Engineer: The target is an anti-sigma factor antagonist from Pseudomonadota: MKHETKIDGTTVIVTFSGEIDLEHSPKAREVLLDGLDKGRSMIVDMSGVNVIDSSGVASLLEAFQLARNKGMDFYIAAITDPVFRVFKLARLETVFDIVDSVADGMDKV

The starting design is a 69-residue minibinder: MTMEEMRERFLERVERSGEFDSEEGEEFLENMVELVREQAGTDEAVARKLRHVAEAGRLYREIIRSLRQ

In silico complex, binder last:
Amino acid sequence: MKHETKIDGTTVIVTFSGEIDLEHSPKAREVLLDGLDKGRSMIVDMSGVNVIDSSGVASLLEAFQLARNKGMDFYIAAITDPVFRVFKLARLETVFDIVDSVADGMDKV
Amino acid sequence: MTMEEMRERFLERVERSGEFDSEEGEEFLENMVELVREQAGTDEAVARKLRHVAEAGRLYREIIRSLRQ
């Protein structure tokens, strides 16, 4: 799994690629939580993510909950079909604000 | 122990705990257990993923409760 964090104004853009699974979710969690301290909104670019499991879902939910506790907007951007199928199975599309692209997320922050 | 046996014991433990007493929380847990089944893996990996299902379920319930306020 690869990750990158960029700051654009007051928005933190976290990009993941590869698999957010049992092996990589601790790092993904760390990156997300560190990013929540660096801005007033977060956009998680999932365009490169092709696998997610229960550990990855737990990491995203924790980041989402912390963002809400801080009054921060939190968007999932550019979700891939395999990951969206997992989100639908777990009804996460009713929890997360999902946008088609990072640009679309930036328009809302 | 088979994956189905691990899944059943996990669901029994969760139900006895009383932590997931809402229909939405229970549905979420059942759906996440099915994901662990579909993705499979070693017995050790399945057990670890089920612990993360419990964590995700607690977070899901807290989030849903807060969204309704």

Where do they meet?

Analyst: All structures and outcomes here are computed predictions, with nothing measured experimentally. The site is mostly helical. Binder helix 2 lies against the target's Val57, Val86, Leu89 and Ala90 and reaches its loop at Ile52 and Asp53. Binder helix 3 runs from the target's Leu22 and Ser54, across Ala58 and Leu61, to Phe64, Arg68 and Val95.

Engineer: How does a binder with valine in place of Leu35 and methionine in place of Leu67 fare against the start?

Analyst: It is predicted to fare better, and becomes the current lead. On helix 2, Val35 keeps the target's Val86 and Leu89 but leaves its charged Asp53. On helix 3, Met67 keeps target Arg68 and adds Phe64 and Val95. Both changes plausibly match nonpolar surfaces better, though neither can be credited alone.

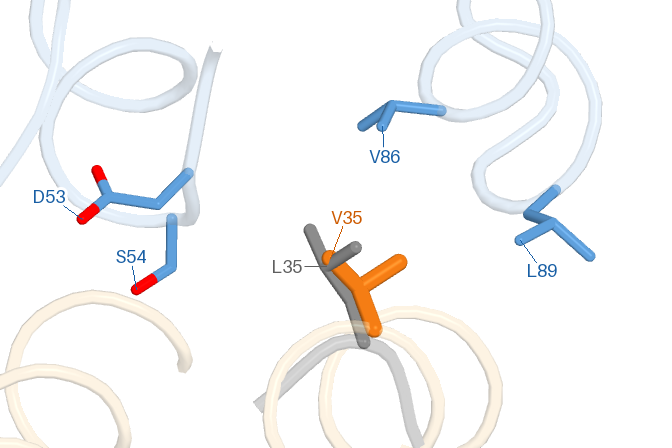
Valine (orange) in place of Leu35 (gray), with target Asp53, Ser54, Val86 and Leu89 in blue. Dashes in these pictures mark polar contacts in a single prediction; only those that persist from model to model count as bonds in the text.

Engineer: True or false: methionine in place of Lys49 would outperform the current lead.

Analyst: False, it is predicted to underperform badly. On helix 3, both residues touch the target's Leu22 and Asp53 and make a backbone hydrogen bond to its Ser54. The contacts don't explain the drop, though losing a positive charge near Asp53 may.

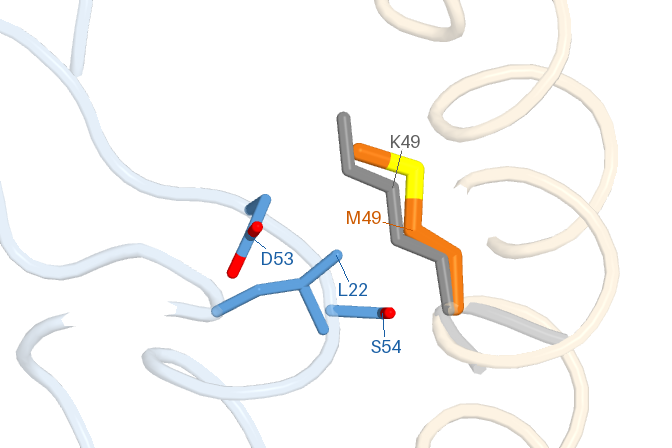
Methionine in place of Lys49, with target Leu22, Asp53 and Ser54.

Engineer: Suppose someone puts proline in place of Ala56. Is that an upgrade?

Analyst: No, a large predicted downgrade. Ala56 rests against target Ala58, and the mutant has no reliable placement. Proline lacks the amide hydrogen a helix needs, so it probably distorts helix 3.

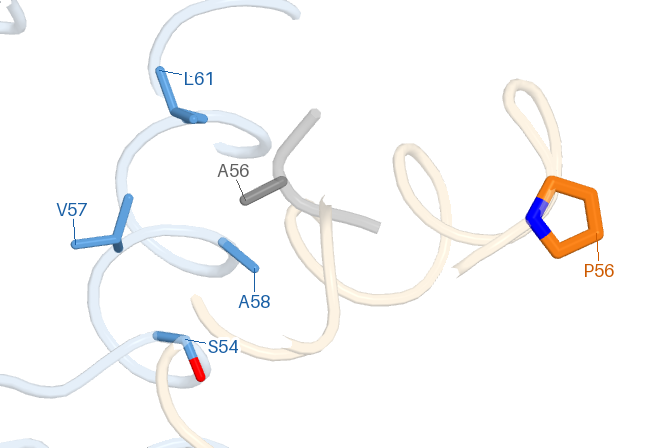
Proline in place of Ala56, overlaid on the lead's pose, with target Val57, Ala58 and Leu61.

Engineer: How do leucine in place of Phe28 and valine in place of Leu59 fare?

Analyst: Far worse, by prediction. In the current lead, Phe28 on helix 2 meets target Ala90, while Leu59 on helix 3 spans target Ala58, Leu61 and Glu62. The mutant's position is uncertain; smaller side chains may leave gaps at either spot.

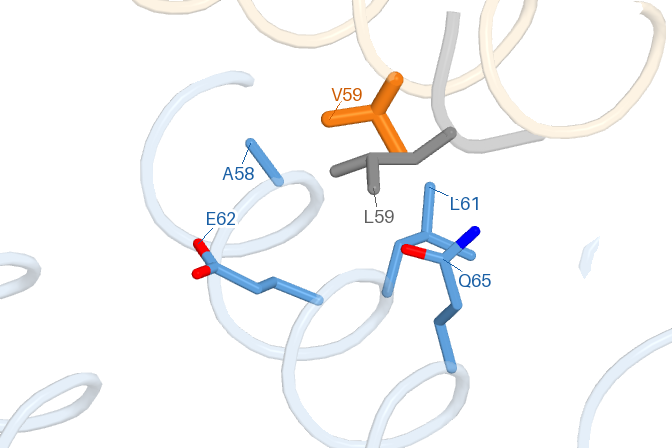
Valine in place of Leu59, overlaid on the lead's pose, with target Ala58, Leu61 and Glu62.

Engineer: True or false: serine in place of Phe28 with methionine in place of Gln39 would beat the current lead.

Analyst: False, it is expected to fall far behind, with no clear binding arrangement. Serine gives up the ring beside target Ala90, and methionine cannot reproduce Gln39's hydrogen bond to the backbone of target Ile52. Either loss could matter.

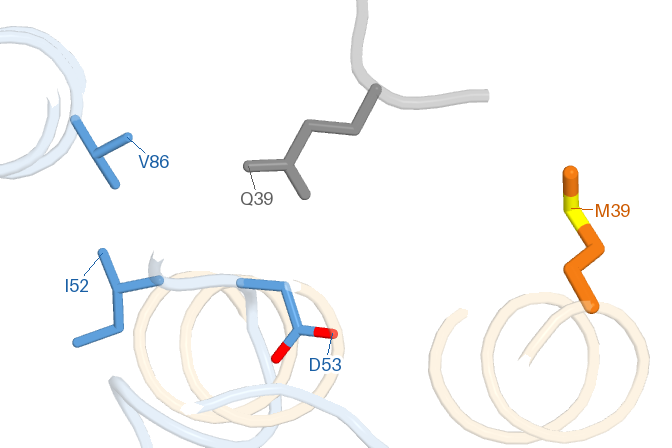
Methionine in place of Gln39, overlaid on the lead's pose, with target Ile52, Asp53 and Val86.

Engineer: Would aspartate in place of Ile64 be an upgrade?

Analyst: No, a steep computed downgrade. Ile64 on helix 3 only grazes target Val95, and aspartate makes no lasting contact. Binder Lys49 gains a salt bridge to target Asp53, but binder Met67 loses target Arg68. A charge in this nonpolar neighborhood may unsettle the helix end.

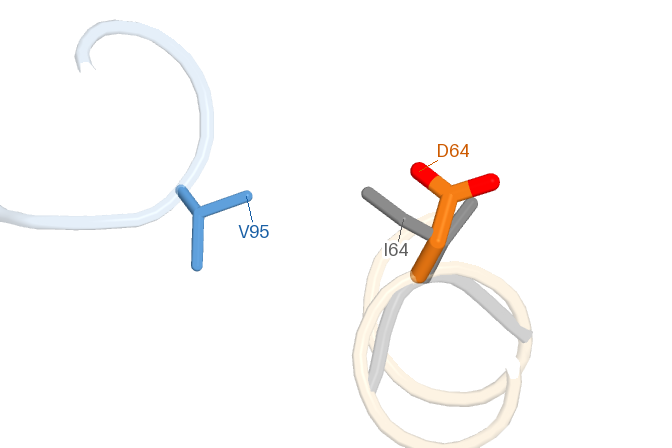
Aspartate in place of Ile64, with target Val95.

Engineer: How does the mutant with tyrosine in place of Glu27 and valine in place of Glu38 compare?

Analyst: It is predicted to fare far worse. In the current lead's helix 2, Glu27 brushes target Arg91 and Glu38 forms a salt bridge with target Arg85. The mutant cannot be placed dependably. Removing both acids may weaken attraction to the arginines, and valine also suits helices poorly.

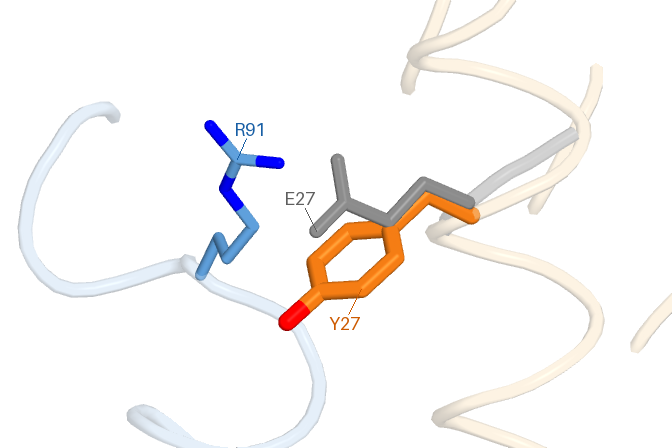
Tyrosine in place of Glu27, with target Arg91.

Engineer: True or false: alanine in place of Val46 would outperform the current lead.

Analyst: False, it is modelled as much worse, with no settled fit. Val46 on helix 3 has no consistent target contact, so the interface doesn't explain this. It may support the binder's own fold.

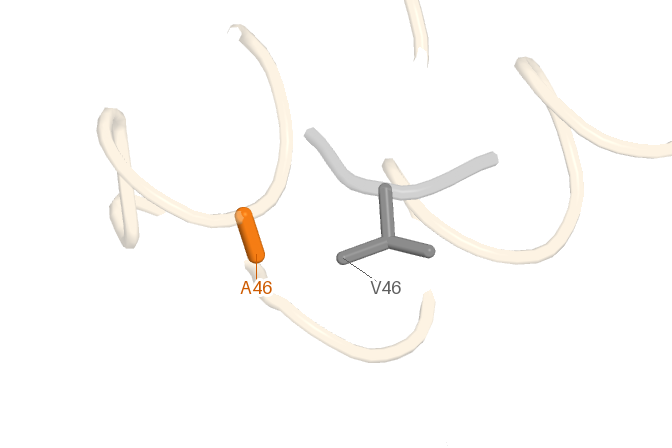
Alanine in place of Val46, overlaid on the lead's pose, with no target residue near enough to draw.

Engineer: Suppose methionine goes in place of Gln39 by itself. An upgrade?

Analyst: No, a large predicted downgrade, and the complex is ill defined. Gln39 on helix 2 lies against target Asp53 and bonds to the Ile52 backbone, so its polar amide probably anchors that loop. This mutation could account for the earlier pairing's result, leaving the effect of serine at binder position 28 unknown.

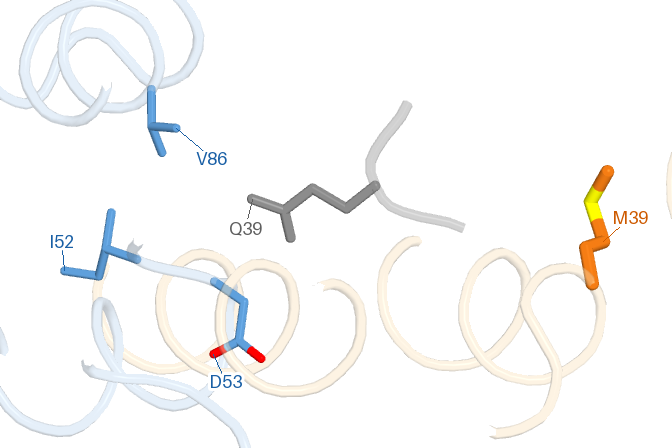
Methionine in place of Gln39, overlaid on the lead's pose, near target Ile52 and Asp53.

Engineer: How do leucine in place of Met32 and glutamine in place of Arg48 fare?

Analyst: Far worse in the predictions. Met32 on helix 2 fits among the target's Ser54, Val57 and Ala90, and Arg48 on helix 3 leans on its Leu22. No trustworthy new contacts emerge. Branched leucine may fit less well than flexible methionine, or glutamine may offer Leu22 too little surface.

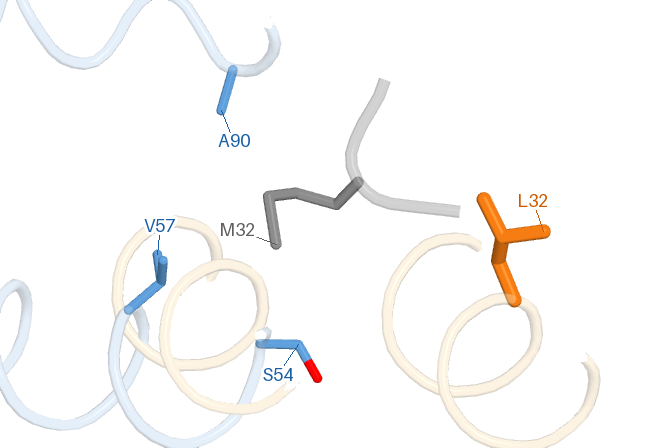
Leucine in place of Met32, overlaid on the lead's pose, with target Ser54, Val57 and Ala90.

Engineer: True or false: tyrosine in place of Arg48 with proline in place of Ala56 would come out ahead.

Analyst: False, it is predicted to trail badly. Its placement is too doubtful to tell whether the contacts with target Leu22 and Ala58 survive. Proline alone is already damaging, so this says little about tyrosine.

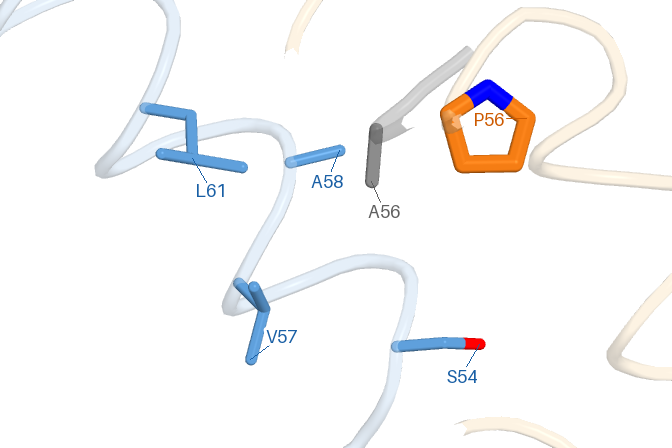
Proline in place of Ala56, with target Ser54, Val57, Ala58 and Leu61.

Engineer: Would serine in place of Val35 and phenylalanine in place of His52 be an upgrade?

Analyst: No, a large downgrade is expected, without a definite bound position. Serine is a poor partner for the target's hydrophobic Val86 and Leu89. His52 on helix 3 sits against target Ser54 and Ser55, which may dislike a larger, nonpolar ring. The two effects can't be separated.

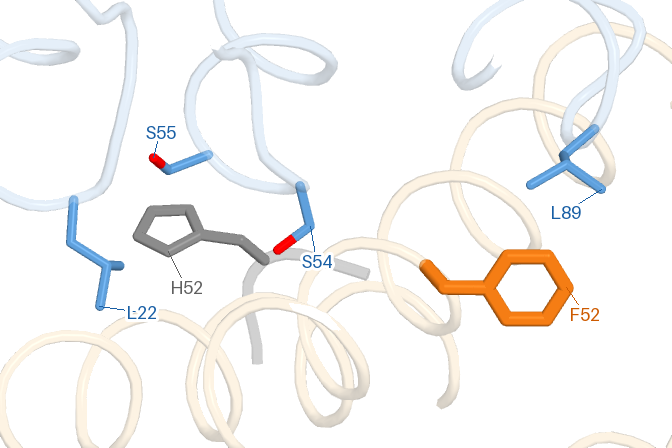
Phenylalanine in place of His52, overlaid on the lead's pose, with target Leu22, Ser54 and Ser55.

Engineer: How do arginine in place of Glu27 and serine in place of Leu59 compare with the current lead?

Analyst: They are computed to fare far worse, and the geometry is unresolved. Arginine would bring a like charge toward target Arg91, while serine would remove most of the cover over target Ala58 and Leu61. Either might be responsible.

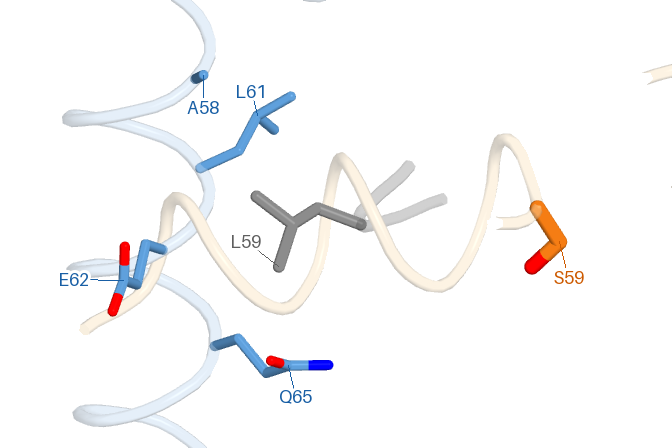
Serine in place of Leu59, overlaid on the lead's pose, with target Ala58, Leu61 and Glu62.

Engineer: True or false: serine in place of Glu55 with valine in place of Leu59 would do better.

Analyst: False, it is predicted to do far worse, with no convincing fit. Glu55 on helix 3 touches target Ala58 but sits near the target's like-charged Glu62. Any relief from repulsion seems outweighed, perhaps by lost packing or a less stable helix.

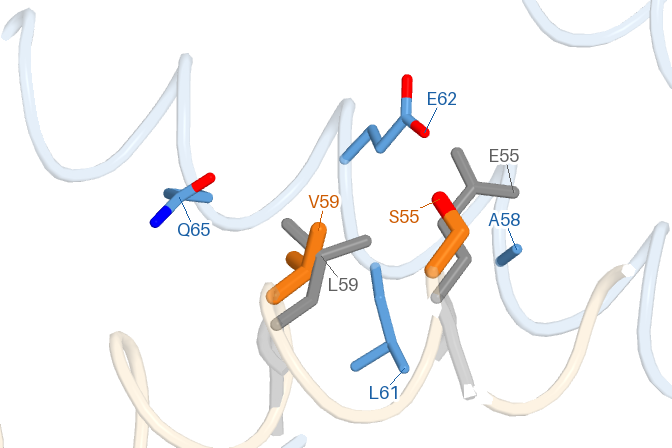
Serine in place of Glu55 and valine in place of Leu59, with target Ala58, Leu61 and Glu62.

Engineer: Suppose phenylalanine goes in place of Lys49 and tyrosine in place of Glu55. An upgrade?

Analyst: No, a severe modelled downgrade. The original residues meet target Leu22, Asp53, Ser54 and Ala58, whereas the mutant's contacts are uncertain. The rings may crowd this stretch, and the positive charge near Asp53 is again missing.

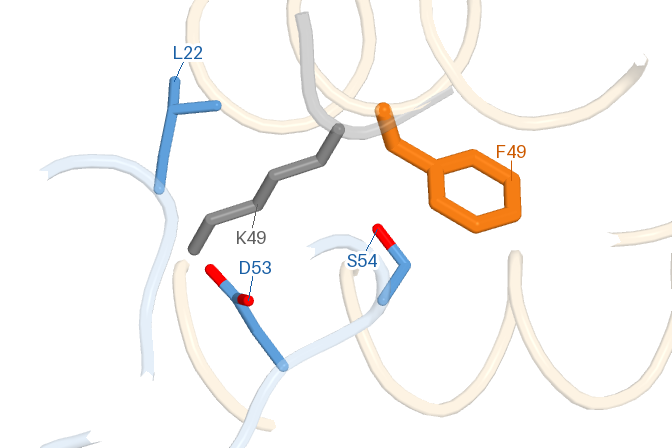
Phenylalanine in place of Lys49, with target Leu22, Asp53 and Ser54.

Engineer: How does glycine in place of Asn31 fare?

Analyst: It is predicted to fare better, and joins Val35 and Met67 in the current lead. Asn31 on helix 2 presses against target Leu89 and hydrogen bonds to its backbone; glycine hardly reaches it. However, binder Phe28 gains the target's Leu61 and Leu92. Removing the side chain may let that ring settle deeper, repaying the lost bond.

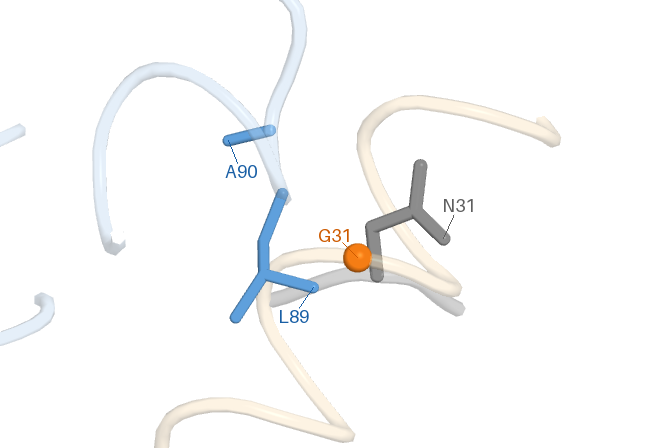
Glycine in place of Asn31, with target Leu89 and Ala90.

Engineer: True or false: isoleucine in place of Ala45 with arginine in place of Leu59 would outperform this new lead.

Analyst: False, it is expected to underperform greatly, and its orientation is unclear. Ala45 on helix 3 only skims target Leu22. Added bulk there may interfere, or arginine's charge may suit target Leu61 poorly despite the target's nearby Glu62.

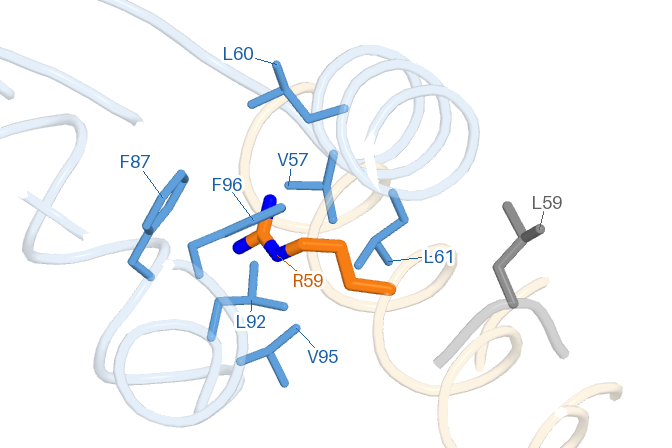
Arginine in place of Leu59, overlaid on the lead's pose, with target Leu61, Phe87, Leu92 and Val95.

Engineer: Would isoleucine in place of Val35 and histidine in place of Lys49 be an upgrade?

Analyst: No, a large predicted downgrade. Ile35 keeps target Val86 and Leu89 and touches Asp53, as the original leucine does. His49 retains target Leu22 and Asp53 and hydrogen bonds to Ser54, but is mostly uncharged. Binder His52 loses target Ser54, and binder Glu55 loses target Ala58, suggesting that one or both mutations shift helix 3.

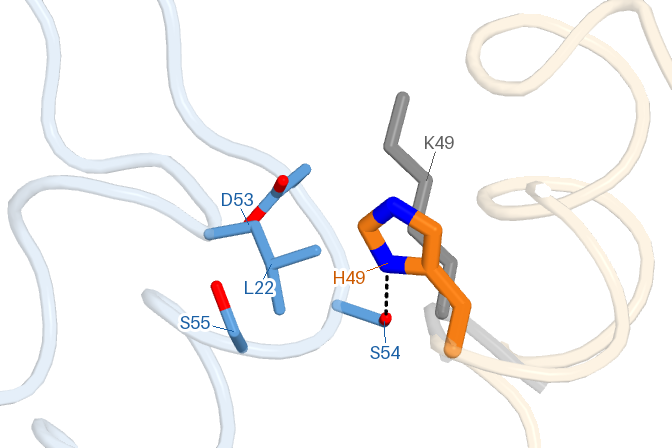
Histidine in place of Lys49, with target Leu22, Asp53, Ser54 and Ser55.

Engineer: How does glutamine in place of Glu38 fare?

Analyst: About equally, by prediction, so the current lead stays. The salt bridge to target Arg85 disappears, Gln38 lightly touches target Leu89, and binder Glu34 now rests on that leucine. The bridge appears dispensable, or the new packing compensates.

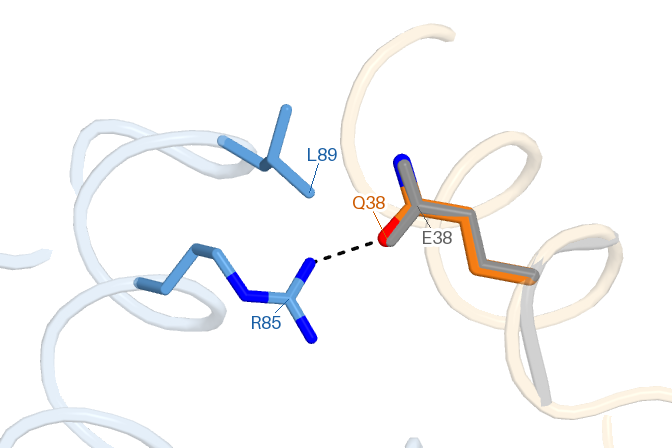
Glutamine in place of Glu38, with target Arg85 and Leu89.

Engineer: Which design is best overall?

Analyst: The one with glycine in place of Asn31, valine in place of Leu35 and methionine in place of Leu67. It is predicted to bind better than the start, with a confidently modelled interface: MTMEEMRERFLERVERSGEFDSEEGEEFLEGMVEVVREQAGTDEAVARKLRHVAEAGRLYREIIRSMRQ

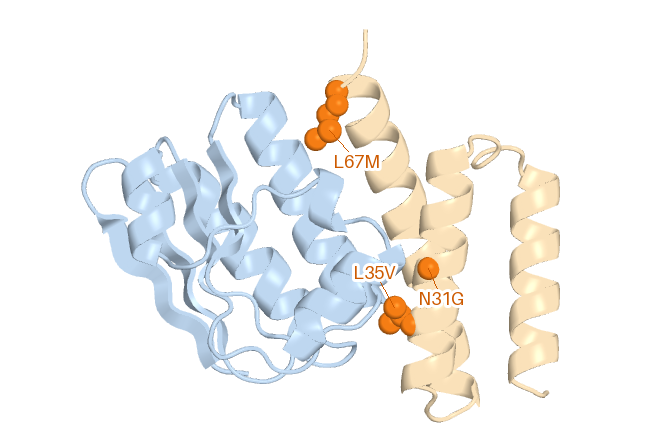
The final complex, with the target pale blue, the binder pale orange and the changed side chains as orange spheres.

Engineer: What does this target want from a binder?

Analyst: The predictions favor close nonpolar packing from both helices. On binder helix 2, aromatic Phe28 meets target Leu61, Ala90 and Leu92, apparently helped by a tiny residue at 31. Flexible Met32 reaches target Val57, and compact Val35 covers target Val86 and Leu89. On binder helix 3, small Ala56 faces target Ala58, while hydrophobic Leu59, Tyr60, Ile63 and Met67 cover the target's Leu61, Phe64 and Val95.

At the target's Ile52 and Asp53, they favor a hydrogen-bonding glutamine at binder position 39 and a positive lysine at 49. The binder's Glu38 salt bridge and Asn31 hydrogen bond look expendable.

They disfavor proline at binder position 56, aspartate at 64, methionine at 39 or 49, and trimming Val46 to alanine, even though it lacks a steady target contact. Every mutant altering the binder's Phe28, Met32, His52 or Leu59 also falls far behind, but each carries a second mutation, so those preferences are less certain.